# Changing an antibody against a Streptomyces Fic toxin

The starting design is an antibody Fv set against a mostly helical face of the toxin component of a Streptomyces Fic family toxin-antitoxin system. All structures and binding outcomes here are computed, and none is measured.

Target: MDLTIDLPWLLELARTQLGDPDVTDWGALEAARARHCFRVMDGLIYDQPHHRAAALFHSLCRVPALEHSNALFGITVAAGYLHASGRTARFTAKEAADLAEQVTAGDVDIRALADTLKEWTERA

Starting design: VH: EVQLVQSGAEVKKPGESLRISCKGSGYTSTVYDIEWVRQMPGKGLEWMGDIYLYNKKTNYSPSFQGHVTISADKSISTAYLQWSSLKASDTAMYYCARGPEFFPFLFLYWGQGTLVTVSS VL: DIVMTQTPLSLPVTPGEPASISCKSSQSFSPNEEFSGFLTWYLQKPGQSPQLLIYWVSNRASGVPDRFSGSGSGTDFTLKISRVEAEDVGVYYCQNSLDLPITFGQGTKLEIK

Here is the predicted structure of the unmutated complex.
Amino acid sequence: MDLTIDLPWLLELARTQLGDPDVTDWGALEAARARHCFRVMDGLIYDQPHHRAAALFHSLCRVPALEHSNALFGITVAAGYLHASGRTARFTAKEAADLAEQVTAGDVDIRALADTLKEWTERA
Amino acid sequence: EVQLVQSGAEVKKPGESLRISCKGSGYTSTVYDIEWVRQMPGKGLEWMGDIYLYNKKTNYSPSFQGHVTISADKSISTAYLQWSSLKASDTAMYYCARGPEFFPFLFLYWGQGTLVTVSS
Amino acid sequence: DIVMTQTPLSLPVTPGEPASISCKSSQSFSPNEEFSGFLTWYLQKPGQSPQLLIYWVSNRASGVPDRFSGSGSGTDFTLKISRVEAEDVGVYYCQNSLDLPITFGQGTKLEIK
Repeated sequence: MDLTIDLPWLLELARTQLGDPDVTDWGALEAARARHCFRVMDGLIYDQPHHRAAALFHSLCRVPALEHSNALFGITVAAGYLHASGRTARFTAKEAADLAEQVTAGDVDIRALADTLKEWTERA
Repeated sequence: EVQLVQSGAEVKKPGESLRISCKGSGYTSTVYDIEWVRQMPGKGLEWMGDIYLYNKKTNYSPSFQGHVTISADKSISTAYLQWSSLKASDTAMYYCARGPEFFPFLFLYWGQGTLVTVSS
Repeated sequence: DIVMTQTPLSLPVTPGEPASISCKSSQSFSPNEEFSGFLTWYLQKPGQSPQLLIYWVSNRASGVPDRFSGSGSGTDFTLKISRVEAEDVGVYYCQNSLDLPITFGQGTKLEIK
């Protein structure tokens, strides 16, 4: 079963995990949501849970939607998505910070990001 | 609601062994760490180590490596802290703690504490 | 090991007045300001287990009154109580949760004078 998430889900994570920062770019938020579940013909472009988590993570880190904590938002959403998909990722605080910094800096593309997230789910 | 329930207070003599427990409830996964924290009488908090309940991998603070053993039984969501030979300096309050289910870097939930008294 | 240094260690306060507690780390938590959030504050009330107060520098845990606020970045962090109440008595600890070993500050004992 392929989990897809919506804007209320994203906003609830921001509210409960990040102290409810203001949304400064609703378009960026919707773009991330739309990206992770985008379909062509009969199928999702991101056809694996770790690919969809990477799409969310990458979009939220690279195109800020919140007044602050956008990189932390990206990894929090990716972790929450994987958990809700039954593929809980295991990582340290340092690993999360390092990965999010790389994504924010543009040093990691979605494919490499998805591979890292997959490795983190295999530790569980 | 997540709860961590620790075993009861212990009064022991130097040289005796001891195992105390921390049982988690209110969640359905073992994909989290249980952390152990010591508080000596009148002193601050000291992280002792943790165990990842799913695969039982442990990390120890250098100050406690070799002095205690951390273990778990994931079938009953329980972590253990154990001494093979207690010393009077082990007299302290021992807490267990854990973070939220999928983002575990906070000590969000704390057990009630287990007081260990080691005296002649 | 990241050493967390709190000041003051003892903080007597008149009810209704503000209080401020400093926490300094021996190393920066992250060059990215958004990850300074691995600095956490706990309150241990007399006779109780520690409880999460502020996580990731500035986020209040569920049920924590808005008179509590956290701020800071790099190596310097602050917990503020805008108007101290009798129920705020206890020992406040900052915590490094970025890197192993996990470390706590020495604690700041807040008392009503």

Numbering runs sequentially along each chain. Antibody residues are marked heavy or light; the rest belong to the target.

In CDR-H3, heavy Phe102 rests on Ala79, Gly80 and His83, and heavy Phe103 on Leu72, Ile75 and Phe91. Heavy Asp33 forms a salt bridge with Arg90, while the light chain reaches Gln17 and the stretches around Ala71 and Ala93. This is our first baseline.

## Heavy F105Y and light F35Y

Q: Would heavy F105Y with light F35Y help or hurt predicted binding?

A: Hurt. In the baseline, heavy Phe105 lies against Phe91, Thr92 and Ala93, and light Phe35 against Ala71, Leu72, Ala97 and Ala100. A hydroxyl may be awkward in such nonpolar surroundings, but the variant has no reliable pose to check. The baseline stays.

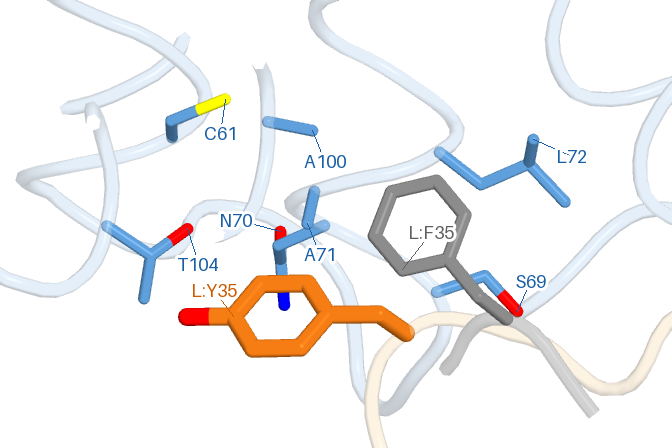
Light F35Y overlaid on the earlier pose near Ala71, Leu72 and Ala100, with the old side chain gray, the new one orange and target residues blue. The close-ups each come from a single predicted structure, whose polar contacts are dashed; the discussion ignores those that don't recur across predictions.

## Heavy Y52L and heavy F102M

Q: Is modelled binding worse or better with heavy Y52L and F102M?

A: Worse. The changes remove rings that lie against Arg90 and the Ala79–His83 stretch, respectively. Flat faces may suit those surfaces, though the new pose is too uncertain to say. Neither change is kept.

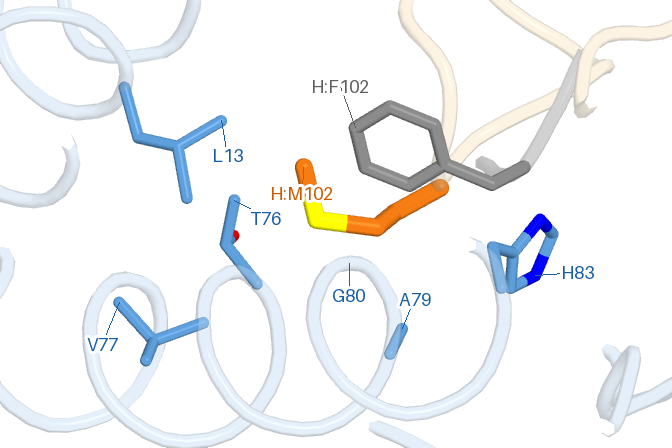
Heavy F102M beside Ala79, Gly80 and His83.

## Light E34D and light L98W

Q: A colleague expects light E34D with L98W to weaken binding. Does the prediction agree?

A: No, it is predicted to bind more strongly. The shorter light Asp34 keeps the hydrogen bonds to the Asn70 and Ala71 backbone. In CDR-L3, light Trp98 extends the packing to Ala97 and adds a backbone bond with Ala93, so its broad ring plausibly suits these small residues. The pose shifts too, and the credit is unclear. This becomes the baseline.

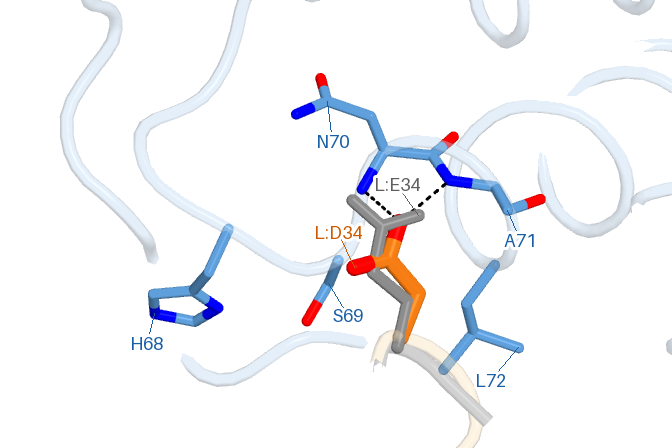
Light E34D next to Ser69, Asn70 and Ala71.

## Light D34T and light F35V

Q: Are light D34T and F35V neutral for predicted binding?

A: No, they are strongly detrimental. They remove a carboxylate at the backbone-binding position and a ring covering Leu72, Ile75 and nearby alanines. Small branched side chains may replace neither, but no dependable pose emerges. Both are dropped.

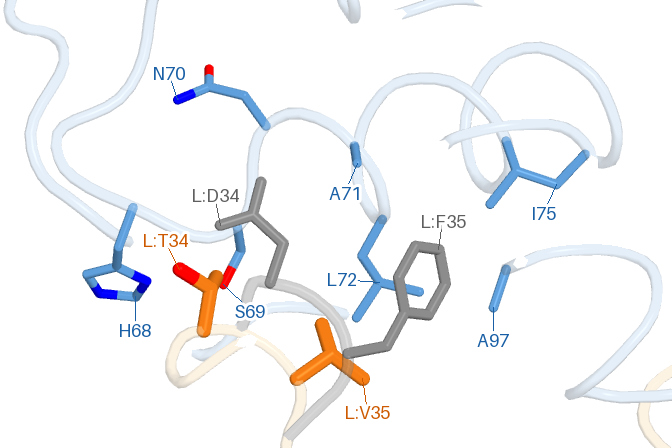
Light F35V and D34T overlaid on the earlier pose near Asn70, Ala71 and Leu72.

## Heavy Y52N and light W98L

Q: With heavy Y52N and light W98L, would the modelled grip loosen?

A: Yes, considerably. Heavy Tyr52 lay against Arg90, and light Trp98 against Ala93, Lys94 and Ala97. Losing both rings may cost too much packing, although the unsettled pose prevents a firm explanation. We keep the baseline.

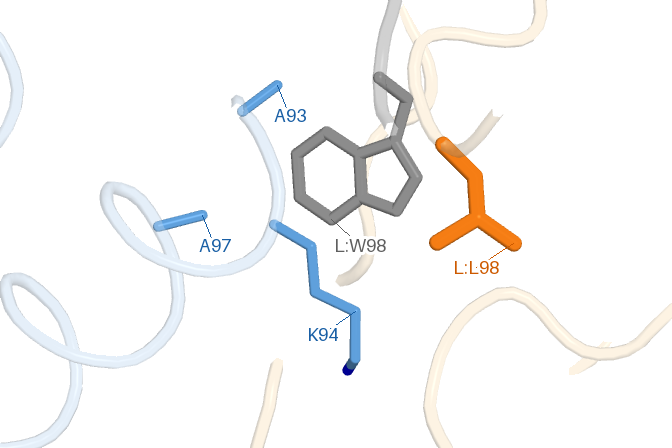
Light W98L beside Ala93, Lys94 and Ala97.

## Heavy Y52D and heavy E101H

Q: Would heavy Y52D with E101H help or hurt the computed interaction?

A: Help. Heavy His101 hydrogen-bonds to Gln17, whereas the glutamate bonded to His83. Heavy Phe102 gains Leu13, and heavy Phe103 picks up Ile75 and Phe91. Heavy Asp52 only grazes Thr88 and Arg90, so a ring is evidently optional there, and a negative charge may suit the nearby arginine. Both changes carry forward.

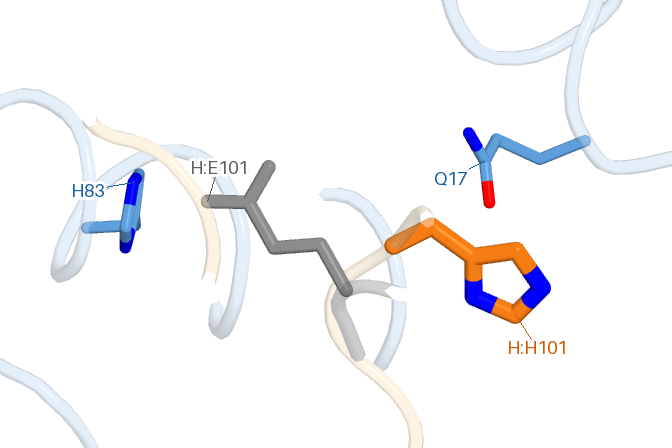
Heavy E101H with Gln17 and His83.

## Heavy D50E and light D34I

Q: Is predicted binding worse or better with heavy D50E and light D34I?

A: Much worse. Heavy Glu50 loses the aspartate's salt bridge to Arg90, suggesting that length matters as well as charge. Light Ile34, whose side chain cannot hydrogen-bond, leaves the Ser69–Ala71 backbone for the target's Glu101 and Thr104 as the pose shifts. The baseline holds.

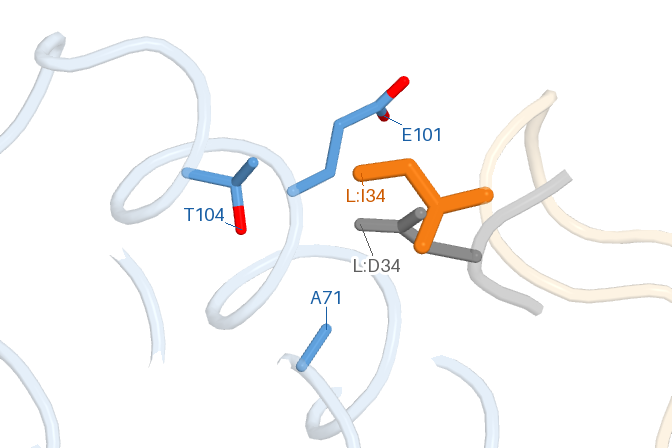
Light D34I near the target's Ala71, Glu101 and Thr104, with the old binder overlaid on the new pose.

## Heavy T30I and light L100F

Q: My colleague suspects heavy T30I with light L100F binds more poorly. Is that the prediction?

A: Yes, the prediction sides with your colleague. Heavy Thr30 sat against His83 and light Leu100 against Thr92, but their larger replacements only brush the target. Light Asp34 also loses its bond to the Asn70 backbone. Extra bulk seems to buy no packing here, and neither change stays.

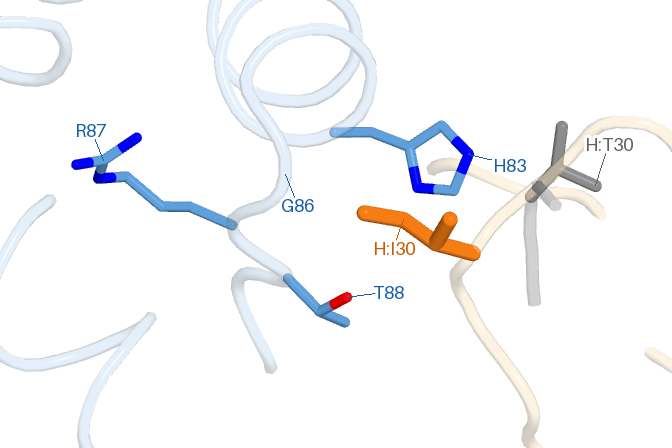
Heavy T30I near His83 and Gly86.

## Light D34E, light S36P and light N59R

Q: Are light D34E, S36P and N59R neutral in the model?

A: No, they are beneficial. Two previously idle positions reach the target: light Pro36 settles against Leu72, and light Arg59 skims Thr16 through Gly19. Heavy Phe102 trades Ala79 and His83 for Gln17. The restored light Glu34 holds no steady contact in this pose, so the new nonpolar packing may offset the lost bonds. All three join the baseline.

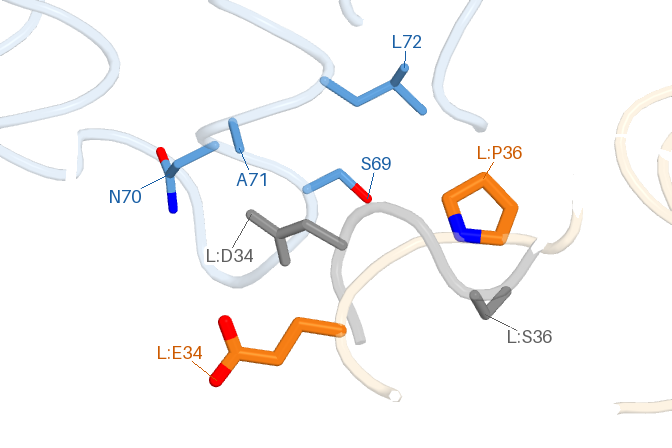
Light D34E and S36P beside Ser69, Asn70, Ala71 and Leu72.

## Heavy S29N and heavy F105Y

Q: Would heavy S29N with F105Y loosen the predicted grip?

A: No, it tightens. Heavy Asn29 reaches His83, which the shorter serine did not, and light Asp99 gains a salt bridge with Lys94. Heavy Tyr105 is as peripheral as the phenylalanine had become. Its acceptance hints that light F35Y caused the earlier setback, though the background now differs. Both are kept.

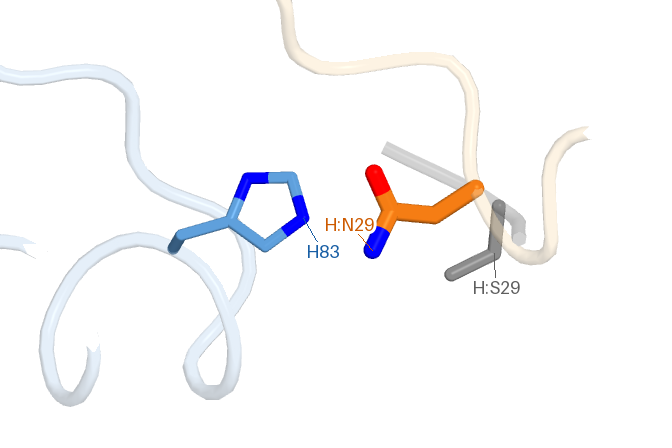
Heavy S29N beside His83.

## Heavy P104G and light P31K

Q: Would heavy P104G with light P31K help or hurt modelled binding?

A: Help. The prolines touched Phe91 and Ala97, respectively, and neither replacement makes steady contact, so direct contacts don't explain it. Freer loops may settle better: the heavy Pro100 backbone now bonds to Gln17, heavy His101 leaves His83 and packs against Gln17, and heavy Lys57 bonds to the Arg123 backbone. This is the new baseline.

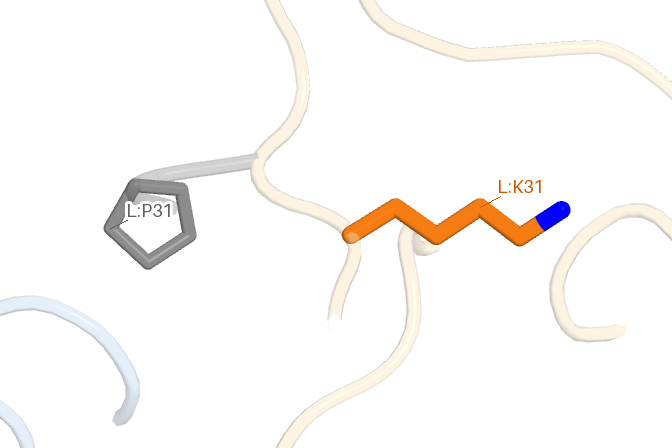
Light P31K, with the old binder overlaid on the new pose and no target residue close enough to draw.

## Heavy N29A, heavy N55A and heavy F103L

Q: Is computed binding worse or better with heavy N29A, N55A and F103L?

A: Worse. The alanines give up only faint contacts with His83 and Thr88. Heavy Leu103 keeps Ile75 and Phe91 but loses Leu72, Ala93 and Ala96, while heavy Phe102 lets go of Leu13 and Gln17. Leucine probably underfills this hydrophobic patch, though it is not tested alone. The baseline stands.

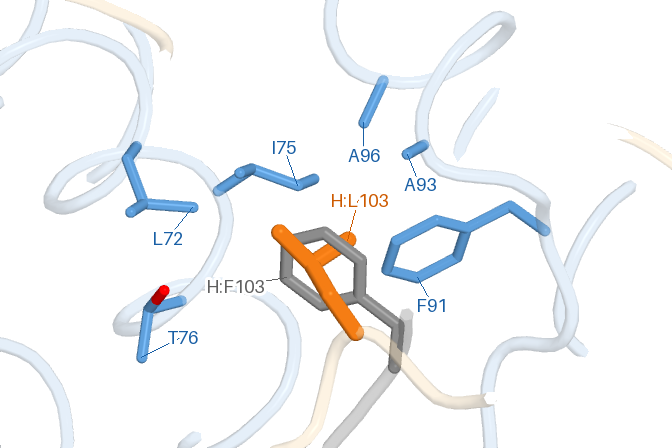
Heavy F103L among Leu72, Ile75, Phe91, Ala93 and Ala96.

## Heavy F103L and light W56L

Q: A colleague thinks heavy F103L with light W56L weakens binding. Does the model agree?

A: Yes, and the predicted loss is large. Heavy Leu103 abandons the hydrophobic patch for Gln17, and light Leu56 keeps Leu72 but loses Leu18. The CDR-H3 backbone bonds to Gln17 also disappear. Shrinking both rings around Leu72 may unseat the loop. Both changes are discarded.

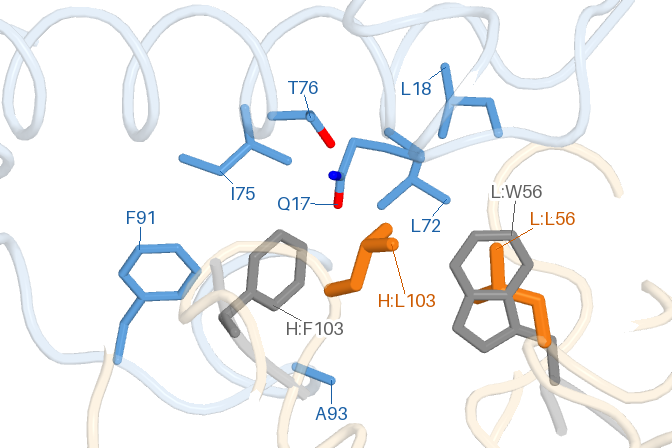
Heavy F103L and light W56L near Gln17, Leu18, Leu72 and Ile75.

## Heavy D33Y, heavy F102W and light F35D

Q: Are heavy D33Y, heavy F102W and light F35D neutral for predicted binding?

A: No, they are very detrimental. Heavy Tyr33 touches Arg90 without a salt bridge, although heavy Glu35 supplies one. Heavy Trp102, perhaps too bulky, retains only Ala79 and Gly80 from a footprint that included Leu13, Gln17, Thr76 and His83. Light Asp35 brings charge to a nonpolar patch and touches only Leu72. None is kept.

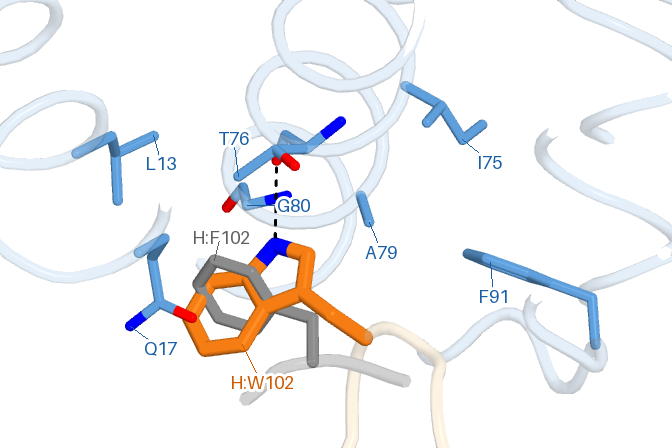
Heavy F102W near Leu13, Gln17, Ala79 and Gly80.

## What this target wants

The best design is the baseline reached with heavy P104G and light P31K. Its modelled interface is confident, and it is predicted to bind far better than the start.

Final design: VH: EVQLVQSGAEVKKPGESLRISCKGSGYTNTVYDIEWVRQMPGKGLEWMGDIDLYNKKTNYSPSFQGHVTISADKSISTAYLQWSSLKASDTAMYYCARGPHFFGYLFLYWGQGTLVTVSS VL: DIVMTQTPLSLPVTPGEPASISCKSSQSFSKNEEFPGFLTWYLQKPGQSPQLLIYWVSRRASGVPDRFSGSGSGTDFTLKISRVEAEDVGVYYCQNSWDLPITFGQGTKLEIK

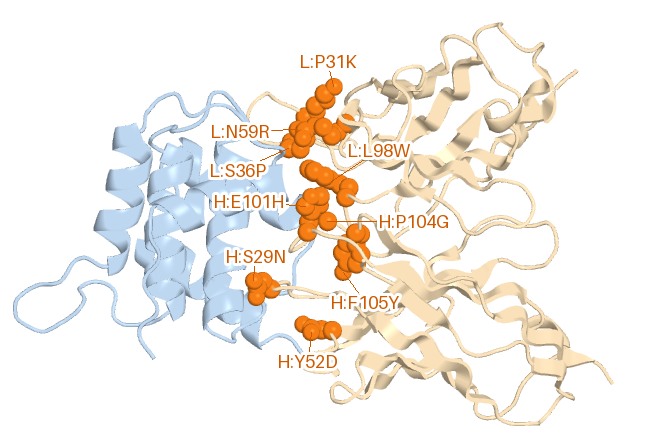
The final complex, with the target pale blue, the binder pale orange and side chains that differ from the start as orange spheres.

Since changes came in groups, single-position lessons are inferences. The predictions favor an aromatic core: phenylalanine at heavy 102, heavy 103 and light 35, and tryptophan at light 56 and 98. These cover Leu18, Leu72, Ile75, Phe91 and the neighbouring alanines, with light Pro36 also resting on Leu72.

Around that core, they favor aspartates at heavy 33 and 50 for Arg90, and heavy His101 and the adjoining backbone for Gln17. Light 34 appears to suit an acid, and in the final model its glutamate bonds to the Ser69–Leu72 stretch. At the edges, heavy Lys57 and light Arg59 reach target backbone, and light Asp99 bonds to Thr92.

The predictions argue against shrinking the core rings, enlarging heavy 102, putting polar groups at light 35, or replacing the acids at heavy 33, heavy 50 and light 34 with uncharged or, at heavy 50, longer side chains.